# Nanobody variants against an Erysipelotrichaceae DUF35 protein

The starting design is a 124-residue nanobody (VHH) against a DUF35 domain-containing protein from Erysipelotrichaceae. Its modelled position on the target is uncertain, so none of its side chains can be assigned a dependable partner. All structures and binding effects described here come from building and assessing interfaces by computer, and none has been measured.

Target sequence: MKRYTKNNHPVQKCHATVIGTSEQSYTPVPGYEPSRPLYEIQFETPDGPISFEVSRFAFPLLESGMKGELVWQGPDIISFEPWIQ

Starting nanobody: QVQLVESGGGLVQAGGSLRLSCAASRYTWSEYVVAWFRRAPGKEREFVAAIYWSGGSTYYADSVKGRFTISRDHAKNTVSLQMNSLRPEDTAVYYCAITRSLIGILDEESYTYWGQGTRVTVSA

Backbone model:
């Protein structure tokens, strides 16, 4: 059993704005099927922009200009709760 | 605290239809994702369908696409799951759940409030 946790990154929270969305596929070998799409969301935070991969189900929910509470840990997005007016 | 109440479960023959409904006791669904999950005997709870209340966007598990339809009713403040072409493998307790997070909507751990469930039994 390891003597430490595998996750050395703290859970972080901030107010963030969605500023970019991207869907990318590429073909790693010419003539083969494209890879599964990579869905990314870029957020503006007080410490500058940060991007995360999100699922194909979350991707269409997140639109540029949305503001809310972003929660993440290291490379992994945990939640994004948009403001309720 | 939010109370979610499912209704519409029952016994139906294979090929039949049922309509499930989920109502909230105390407030509107504004800014929530509303989802249905199900737990079949001896299995873990699995995602069925979801709707983003404000935007109306819908999402389905592959096993139910084309047979199930999730919808919202603003006037009644309810979410419904129309289940057509039912199969014995659809037999389960069906749960309504909600979350404000737009991340992890397939993941039951992302959901904050849950109903008690309604039982659907599909006989051969």
């Amino acid at each position: 059993m390891k003597r430490y946790t595998k996750n050395n990154h703290p859970v972080q929270k901030c107010h963030a704005t969605v500023i970019g969305t991207s869907e990318q596929s590429y073909t790693p070998v010419p003539g083969y099927e494209p890879s599964r799409p990579l869905y990314e969301i870029q957020f503006e935070t007080p410490d500058g922009p940060i991007s995360f991969e999100v699922s194909r189900f979350a991707f269409p929910l997140l639109e540029s200009g949305m503001k809310g509470e972003l929660v993440w840990q290291g490379p992994d997005i945990i939640s994004f709760e948009p403001w309720i007016q | 605290q939010v109370q979610l109440v499912e209704s519409g479960g029952g016994l139906v023959q294979a090929g039949g239809s049922l309509r499930l409904s989920c109502a909230a006791s105390r407030y509107t669904w504004s800014e929530y994702v509303v989802a249905w999950f199900r737990r079949a005997p001896g299995k873990e709870r699995e995602f069925v369908a979801a709707i983003y209340w404000s935007g109306g966007s819908t999402y389905y598990a592959d096993s139910v696409k084309g047979r199930f339809t999730i919808s919202r009713d603003h006037a009644k403040n309810t979410v419904s799951l129309q289940m057509n072409s039912l199969r014995p493998e659809d037999t389960a307790v069906y749960y309504c759940a909600i979350t404000r997070s737009l991340i992890g909507i397939l993941d039951e751990e992302s959901y904050t409030y849950w109903g008690q469930g309604t039982r659907v039994t599909v006989s051969a």

Residues are numbered sequentially along each chain, without an antibody numbering scheme. Replacements are always in the binder. Each variant is made from the baseline, meaning the best design so far, and is compared with it.

## 1. Y52W/S101Y

Y52 in CDR2 becomes a larger aromatic residue, and the small S101 in CDR3 becomes tyrosine. Neither original residue has an established contact. The pair is predicted to impair binding and is dropped. The binder's placement stays uncertain, and the effects of the two replacements cannot be separated.

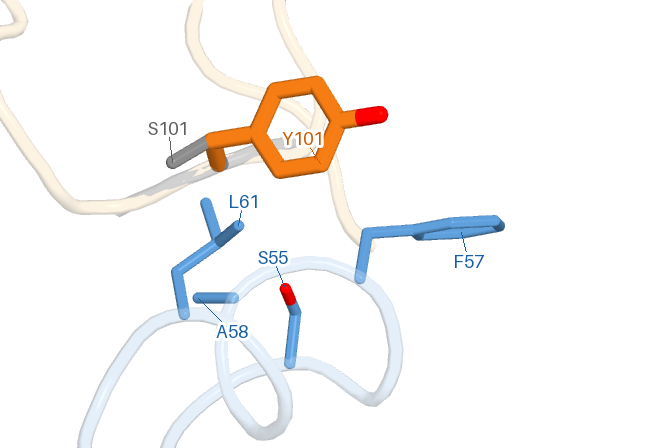
S101Y near target S55, F57, A58 and L61, with the old binder laid onto the new pose, the old side chain gray, the new one orange and target residues blue. In every panel, a dashed line is a polar contact in that particular model; the text counts only contacts that most of the models share.

## 2. I103F

Phenylalanine puts a flat ring in place of the branched I103, a CDR3 residue with no defined partner in the starting design. This variant is a poorer predicted binder, so isoleucine stays. There are no reliable contacts to explain the loss.

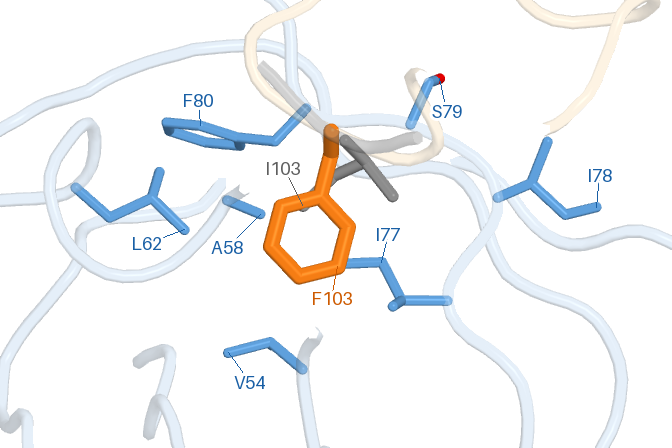
I103F with target V54, A58, L62 and I77 through F80.

## 3. I103M

The same isoleucine becomes methionine, which is also nonpolar but is unbranched and more flexible. The replacement is predicted to diminish binding and is not kept. The interface is still unresolved, though the result suggests that hydrophobic character alone is not enough at this position.

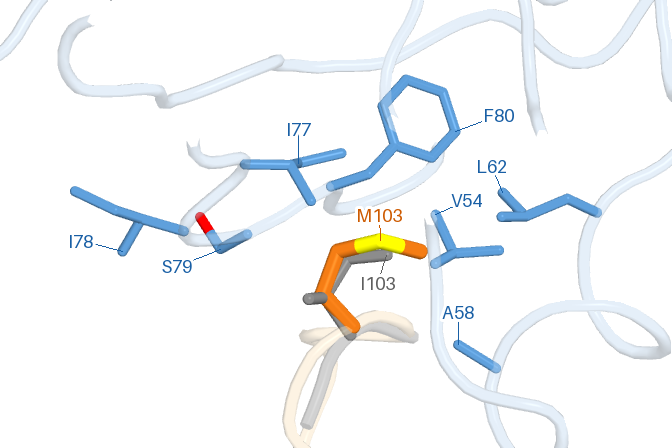
I103M beside target V54, A58, L62 and I77 through F80.

## 4. E31Y/I103W

Large aromatic residues replace both the acidic E31 in CDR1 and I103 in CDR3, whose partners are undetermined. The result is expected to be a weaker binder, and the baseline is unchanged. The added rings bring no settled orientation, and either replacement could be responsible.

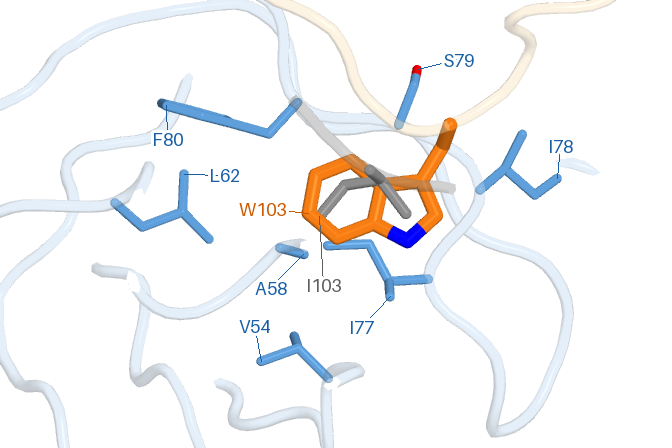
I103W shown with target V54, A58, L62 and I77 through F80.

## 5. S101V

Valine gives position 101 a branched hydrocarbon in place of serine, whose hydroxyl has no known partner. The change is predicted to impair binding, and S101 remains. Losing a polar group or crowding the loop backbone might matter, but the complex is too uncertain to support either idea.

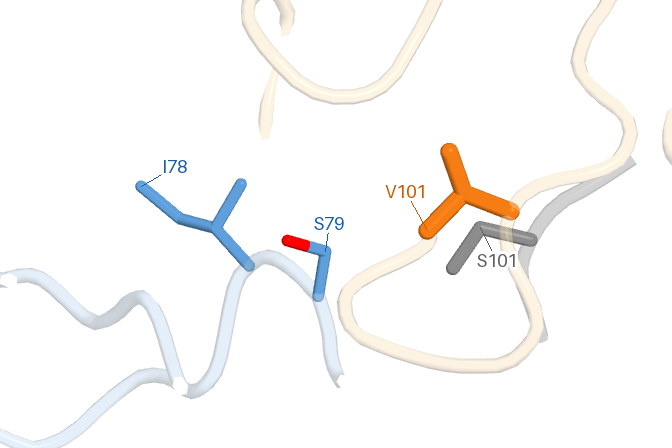
S101V near target I78 and S79, with the old binder overlaid on the new pose.

## 6. L106R

L106 in CDR3, also without an assigned contact, changes from a nonpolar leucine to a long, positively charged arginine. This makes a poorer predicted binder and is set aside. No new contacts can be trusted, so a need for leucine's hydrophobic surface is only a possibility.

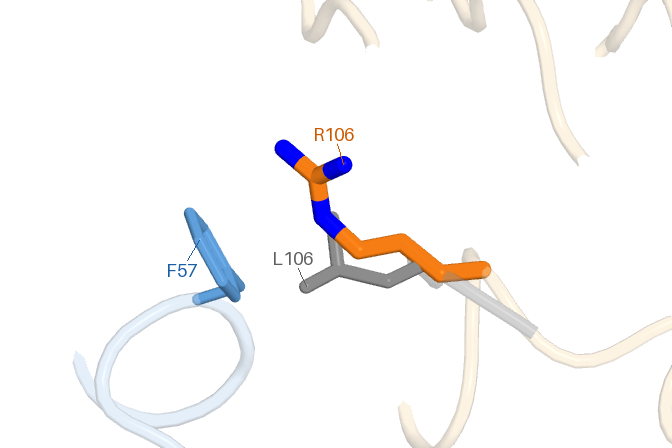
L106R beside target F57.

## 7. V33N

At the end of CDR1, the polar amide of asparagine replaces V33, whose position relative to the target is unclear. The variant is expected to be a weaker binder, so valine is retained. The models offer no dependable contact that accounts for the difference.

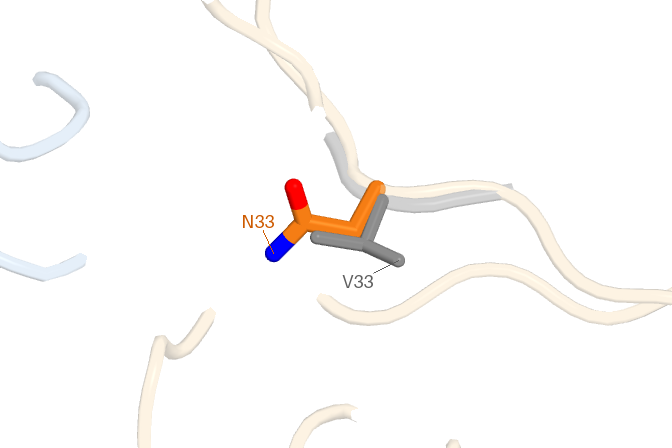
V33N, with the old binder laid onto the new pose and no target residue close enough to draw.

## 8. E31D/L106R

E31D shortens the CDR1 side chain while keeping its negative charge, and L106R adds a positive charge to CDR3. The contacts of both original residues are undefined. Together the replacements are predicted to diminish binding, and neither is kept. Placement remains doubtful. L106R is unfavorable by itself, so this says little about aspartate at position 31.

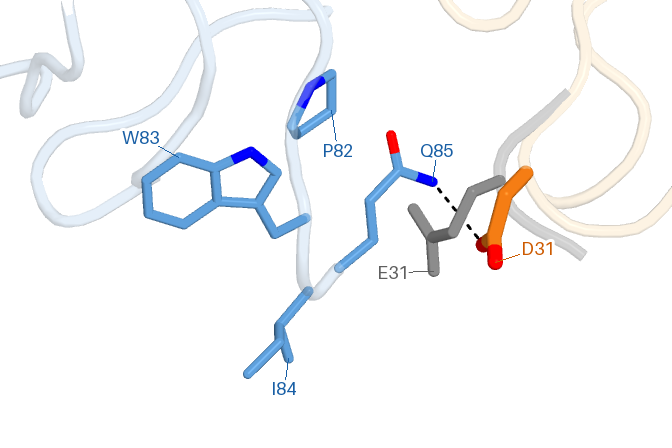
E31D with target P82, W83, I84 and Q85.

## 9. R100W

R100 in CDR3, with no established partner, gives up its charge and flexibility for the rigid indole of tryptophan. A poorer predicted binder results, and arginine stays. Without a settled interface, it is unclear whether the lost charge or the new shape matters more.

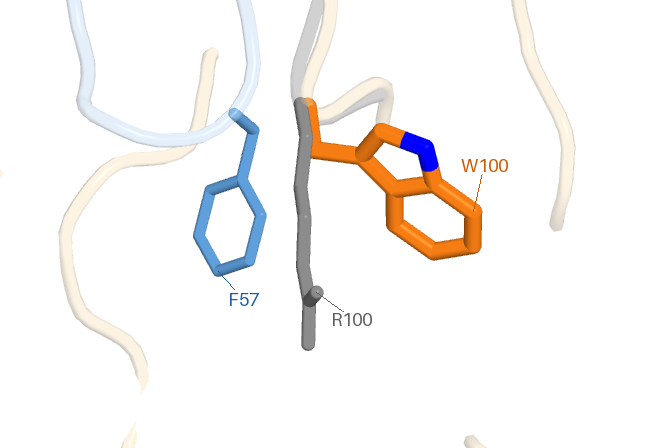
R100W near target F57, with the old binder superimposed on the new pose.

## 10. L106G

Glycine removes the side chain of L106, whose contacts are unknown, and frees the local backbone. This is predicted to impair binding and is not carried forward. The orientation is again uncertain, but the losses with both glycine and arginine suggest that a nonpolar side chain is useful here.

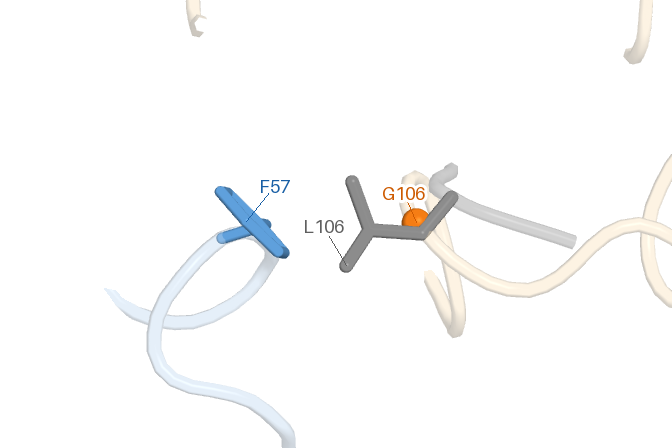
L106G beside target F57.

## 11. E31P

Proline replaces E31, removing a charge with no assigned partner and restricting the CDR1 backbone. The design is expected to be a weaker binder, and the baseline stands. The loop may tolerate proline poorly, although no reliable contacts are available to test that reading.

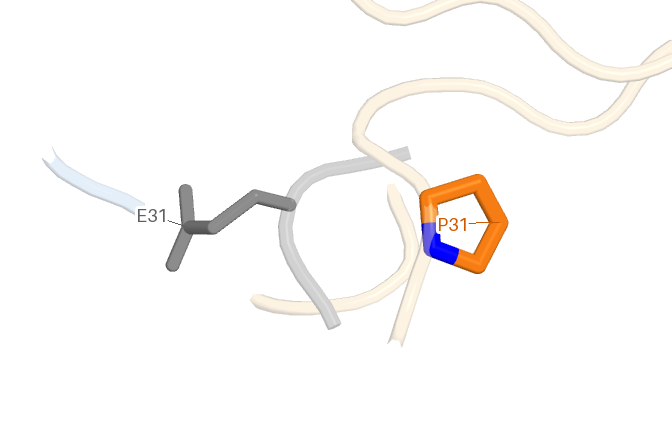
E31P, with the old binder overlaid on the new pose and no target residue near enough to show.

## 12. E31L/L106R

CDR1 exchanges a charged residue for leucine, while CDR3 exchanges a leucine for a charged residue. Neither E31 nor L106 has a defined place on the target. The combination is predicted to diminish binding and is discarded. The interface stays unresolved, and because L106R alone is unfavorable, the loss cannot be pinned on E31L.

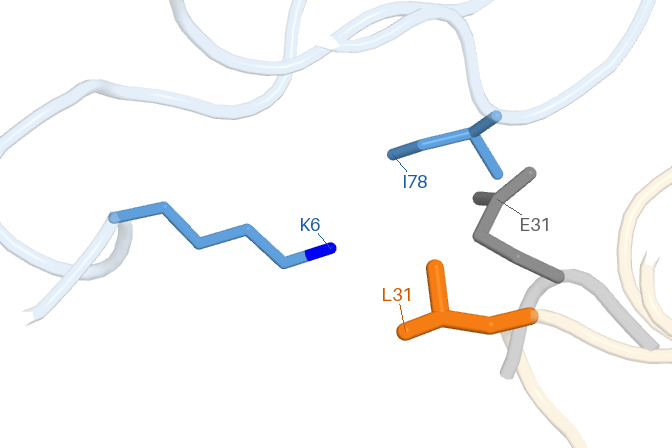
E31L near target K6 and I78, with the old binder laid onto the new pose.

## 13. W29D/S101N

The bulky W29 in CDR1 becomes a small, acidic aspartate, and S101 in CDR3 trades its hydroxyl for an amide. Neither original residue has a dependable contact. This variant is expected to be a much stronger binder, and it becomes the baseline with both replacements.

The nanobody now takes a well-defined position. Its N101 hydrogen-bonds to the backbone of target I78 and F80 and rests against target S79, while its D29 lies against target I84. An asparagine amide can both donate and accept hydrogen bonds, which suits the exposed backbone of a strand. Serine is shorter, valine has no polar group and tyrosine is much larger, so asparagine plausibly anchors CDR3 in a way that they cannot. Removing the tryptophan may also help CDR1 fit. Neither replacement is tested alone, so the gain belongs to the pair.

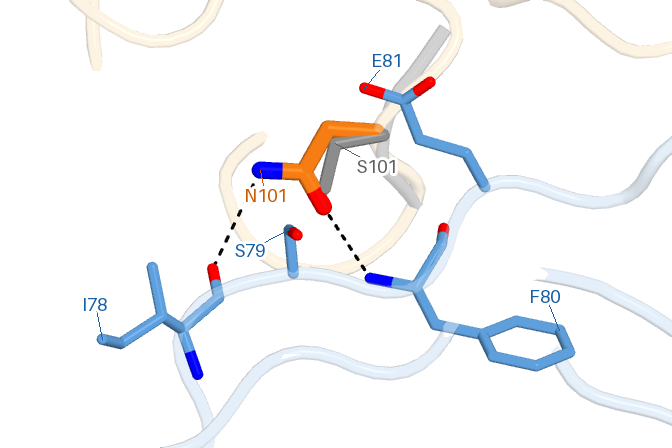
S101N with target I78, S79, F80 and E81.

## 14. S57N

The binder's S57, in CDR2, only grazes target L61 and is replaced with the somewhat longer asparagine. The change is predicted to improve binding and joins the baseline.

N57 sits against target L61, a helix residue, although the binder's I105 loses its contact with that same leucine. No new hydrogen bond appears, so the likely benefit is the extra reach of the side chain, which lets CDR2 fit more closely against the helix.

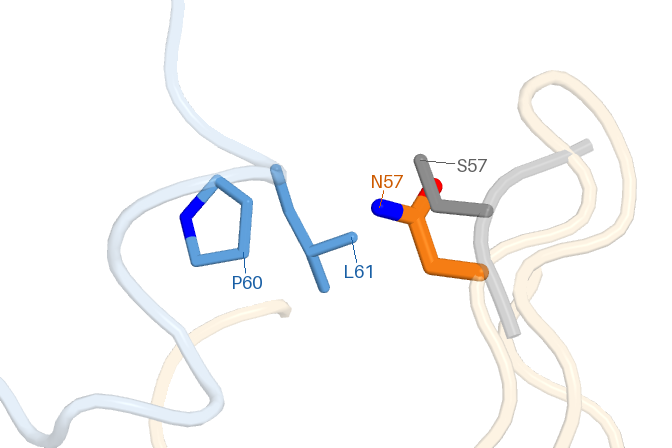
S57N beside target P60 and L61.

## 15. E31L

In the current baseline, E31 of CDR1 rests on target P82. Leucine replaces its carboxylate with a nonpolar end of similar size. This is predicted to boost binding and is carried forward.

L31 keeps the contact with target P82 and extends to W83 and I84. Elsewhere, binder L102 meets target M66, and binder I105 regains target L61. Leucine probably suits the hydrophobic stretch from P82 to I84 better than a charged group that is costly to remove from water. The same replacement is part of the poorer predicted binder in variant 12, but there it comes with L106R and without a settled interface, so its value may depend on the rest of the design.

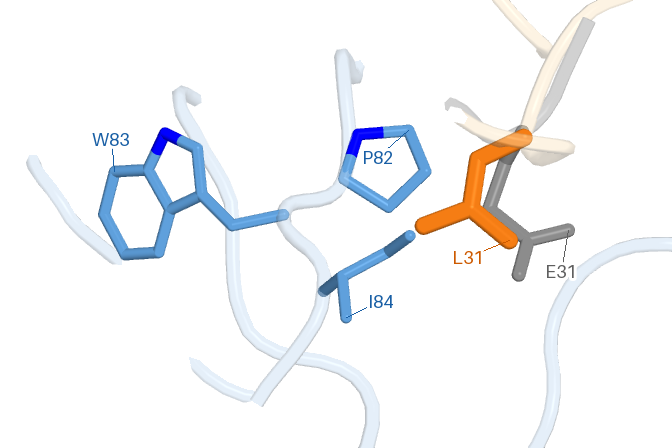
E31L with target P82, W83 and I84.

## 16. D29R

D29 in CDR1 lies against target I84. Arginine reverses its charge and lengthens the side chain considerably. The variant is a poorer predicted binder, so D29 is kept.

R29 makes only glancing contact with target I84. In addition, the binder's framework residue K65 now comes close to target R56, bringing like charges together. Looser packing and this repulsion could both contribute to the loss.

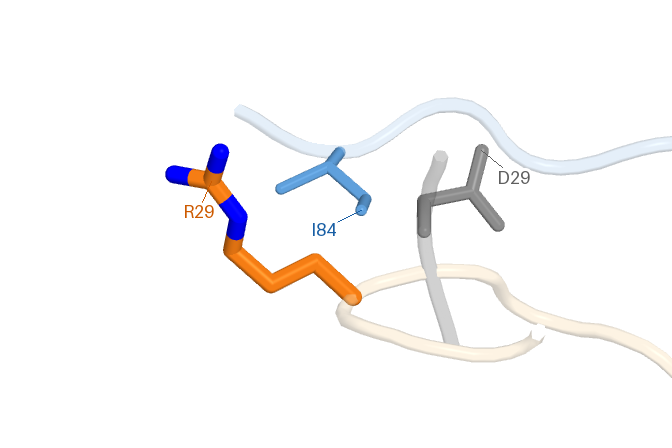
D29R beside target I84.

## 17. N57S

The binder's N57, which sits against target L61, returns to serine, this time with L31 present. The reversal is predicted to impair binding, and asparagine stays in the baseline.

S57 has no consistent contact with the target, and nearby binder Y59 loses its hydrogen bond to the backbone of target F57. This agrees with variant 14 and suggests that asparagine both supplies its own contact and helps hold the neighboring part of CDR2 in place.

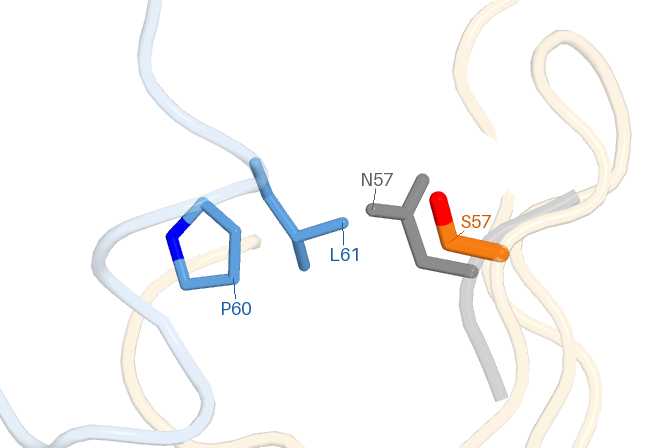
N57S with target P60 and L61.

## The best design

The best design overall is variant 15, which carries W29D/E31L/S57N/S101N. It is expected to be a much stronger binder than the starting nanobody, and its interface is modelled with confidence.

Final sequence: QVQLVESGGGLVQAGGSLRLSCAASRYTDSLYVVAWFRRAPGKEREFVAAIYWSGGNTYYADSVKGRFTISRDHAKNTVSLQMNSLRPEDTAVYYCAITRNLIGILDEESYTYWGQGTRVTVSA

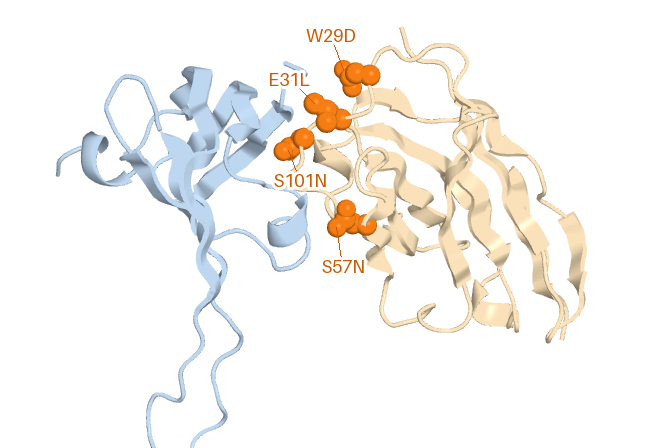
The whole final complex, with the target pale blue, the binder pale orange and the side chains that differ from the start as orange spheres.

## What this target wants from a binder

The predictions favor a CDR3 that hydrogen-bonds to the backbone of the target strand running from I77 to P82. Binder N101 offers a compact amide to target I78 and F80, and binder L102 pairs its own backbone with that of F80. Binder R100 bonds to the backbone of target P82 while lying along E81.

Around these bonds, the favored CDR3 side chains are aliphatic. L102 contacts target L61, L62, M66 and P82, and I103 covers target I77 through F80. I105 meets target F57 and L61, and L106 also rests on F57.

The other loops extend the interface. In CDR2, Y52, N57 and Y59 gather around target L61, with Y59 also touching target F57 and bonding to its backbone. Asparagine is preferred to serine at binder position 57 in both comparisons. In CDR1, the predictions favor leucine at 31 against target P82, W83 and I84, and the short aspartate over arginine at 29.

The predictions argue against phenylalanine or methionine at binder position 103, arginine or glycine at 106, valine at 101, tryptophan at 100, asparagine at 33 and proline at 31. Those results come from designs with uncertain placement, so their structural causes are tentative. Within the defined interface, the changes to avoid are those that loosen contact with target L61 or I84, or that bring a positive charge close to target R56.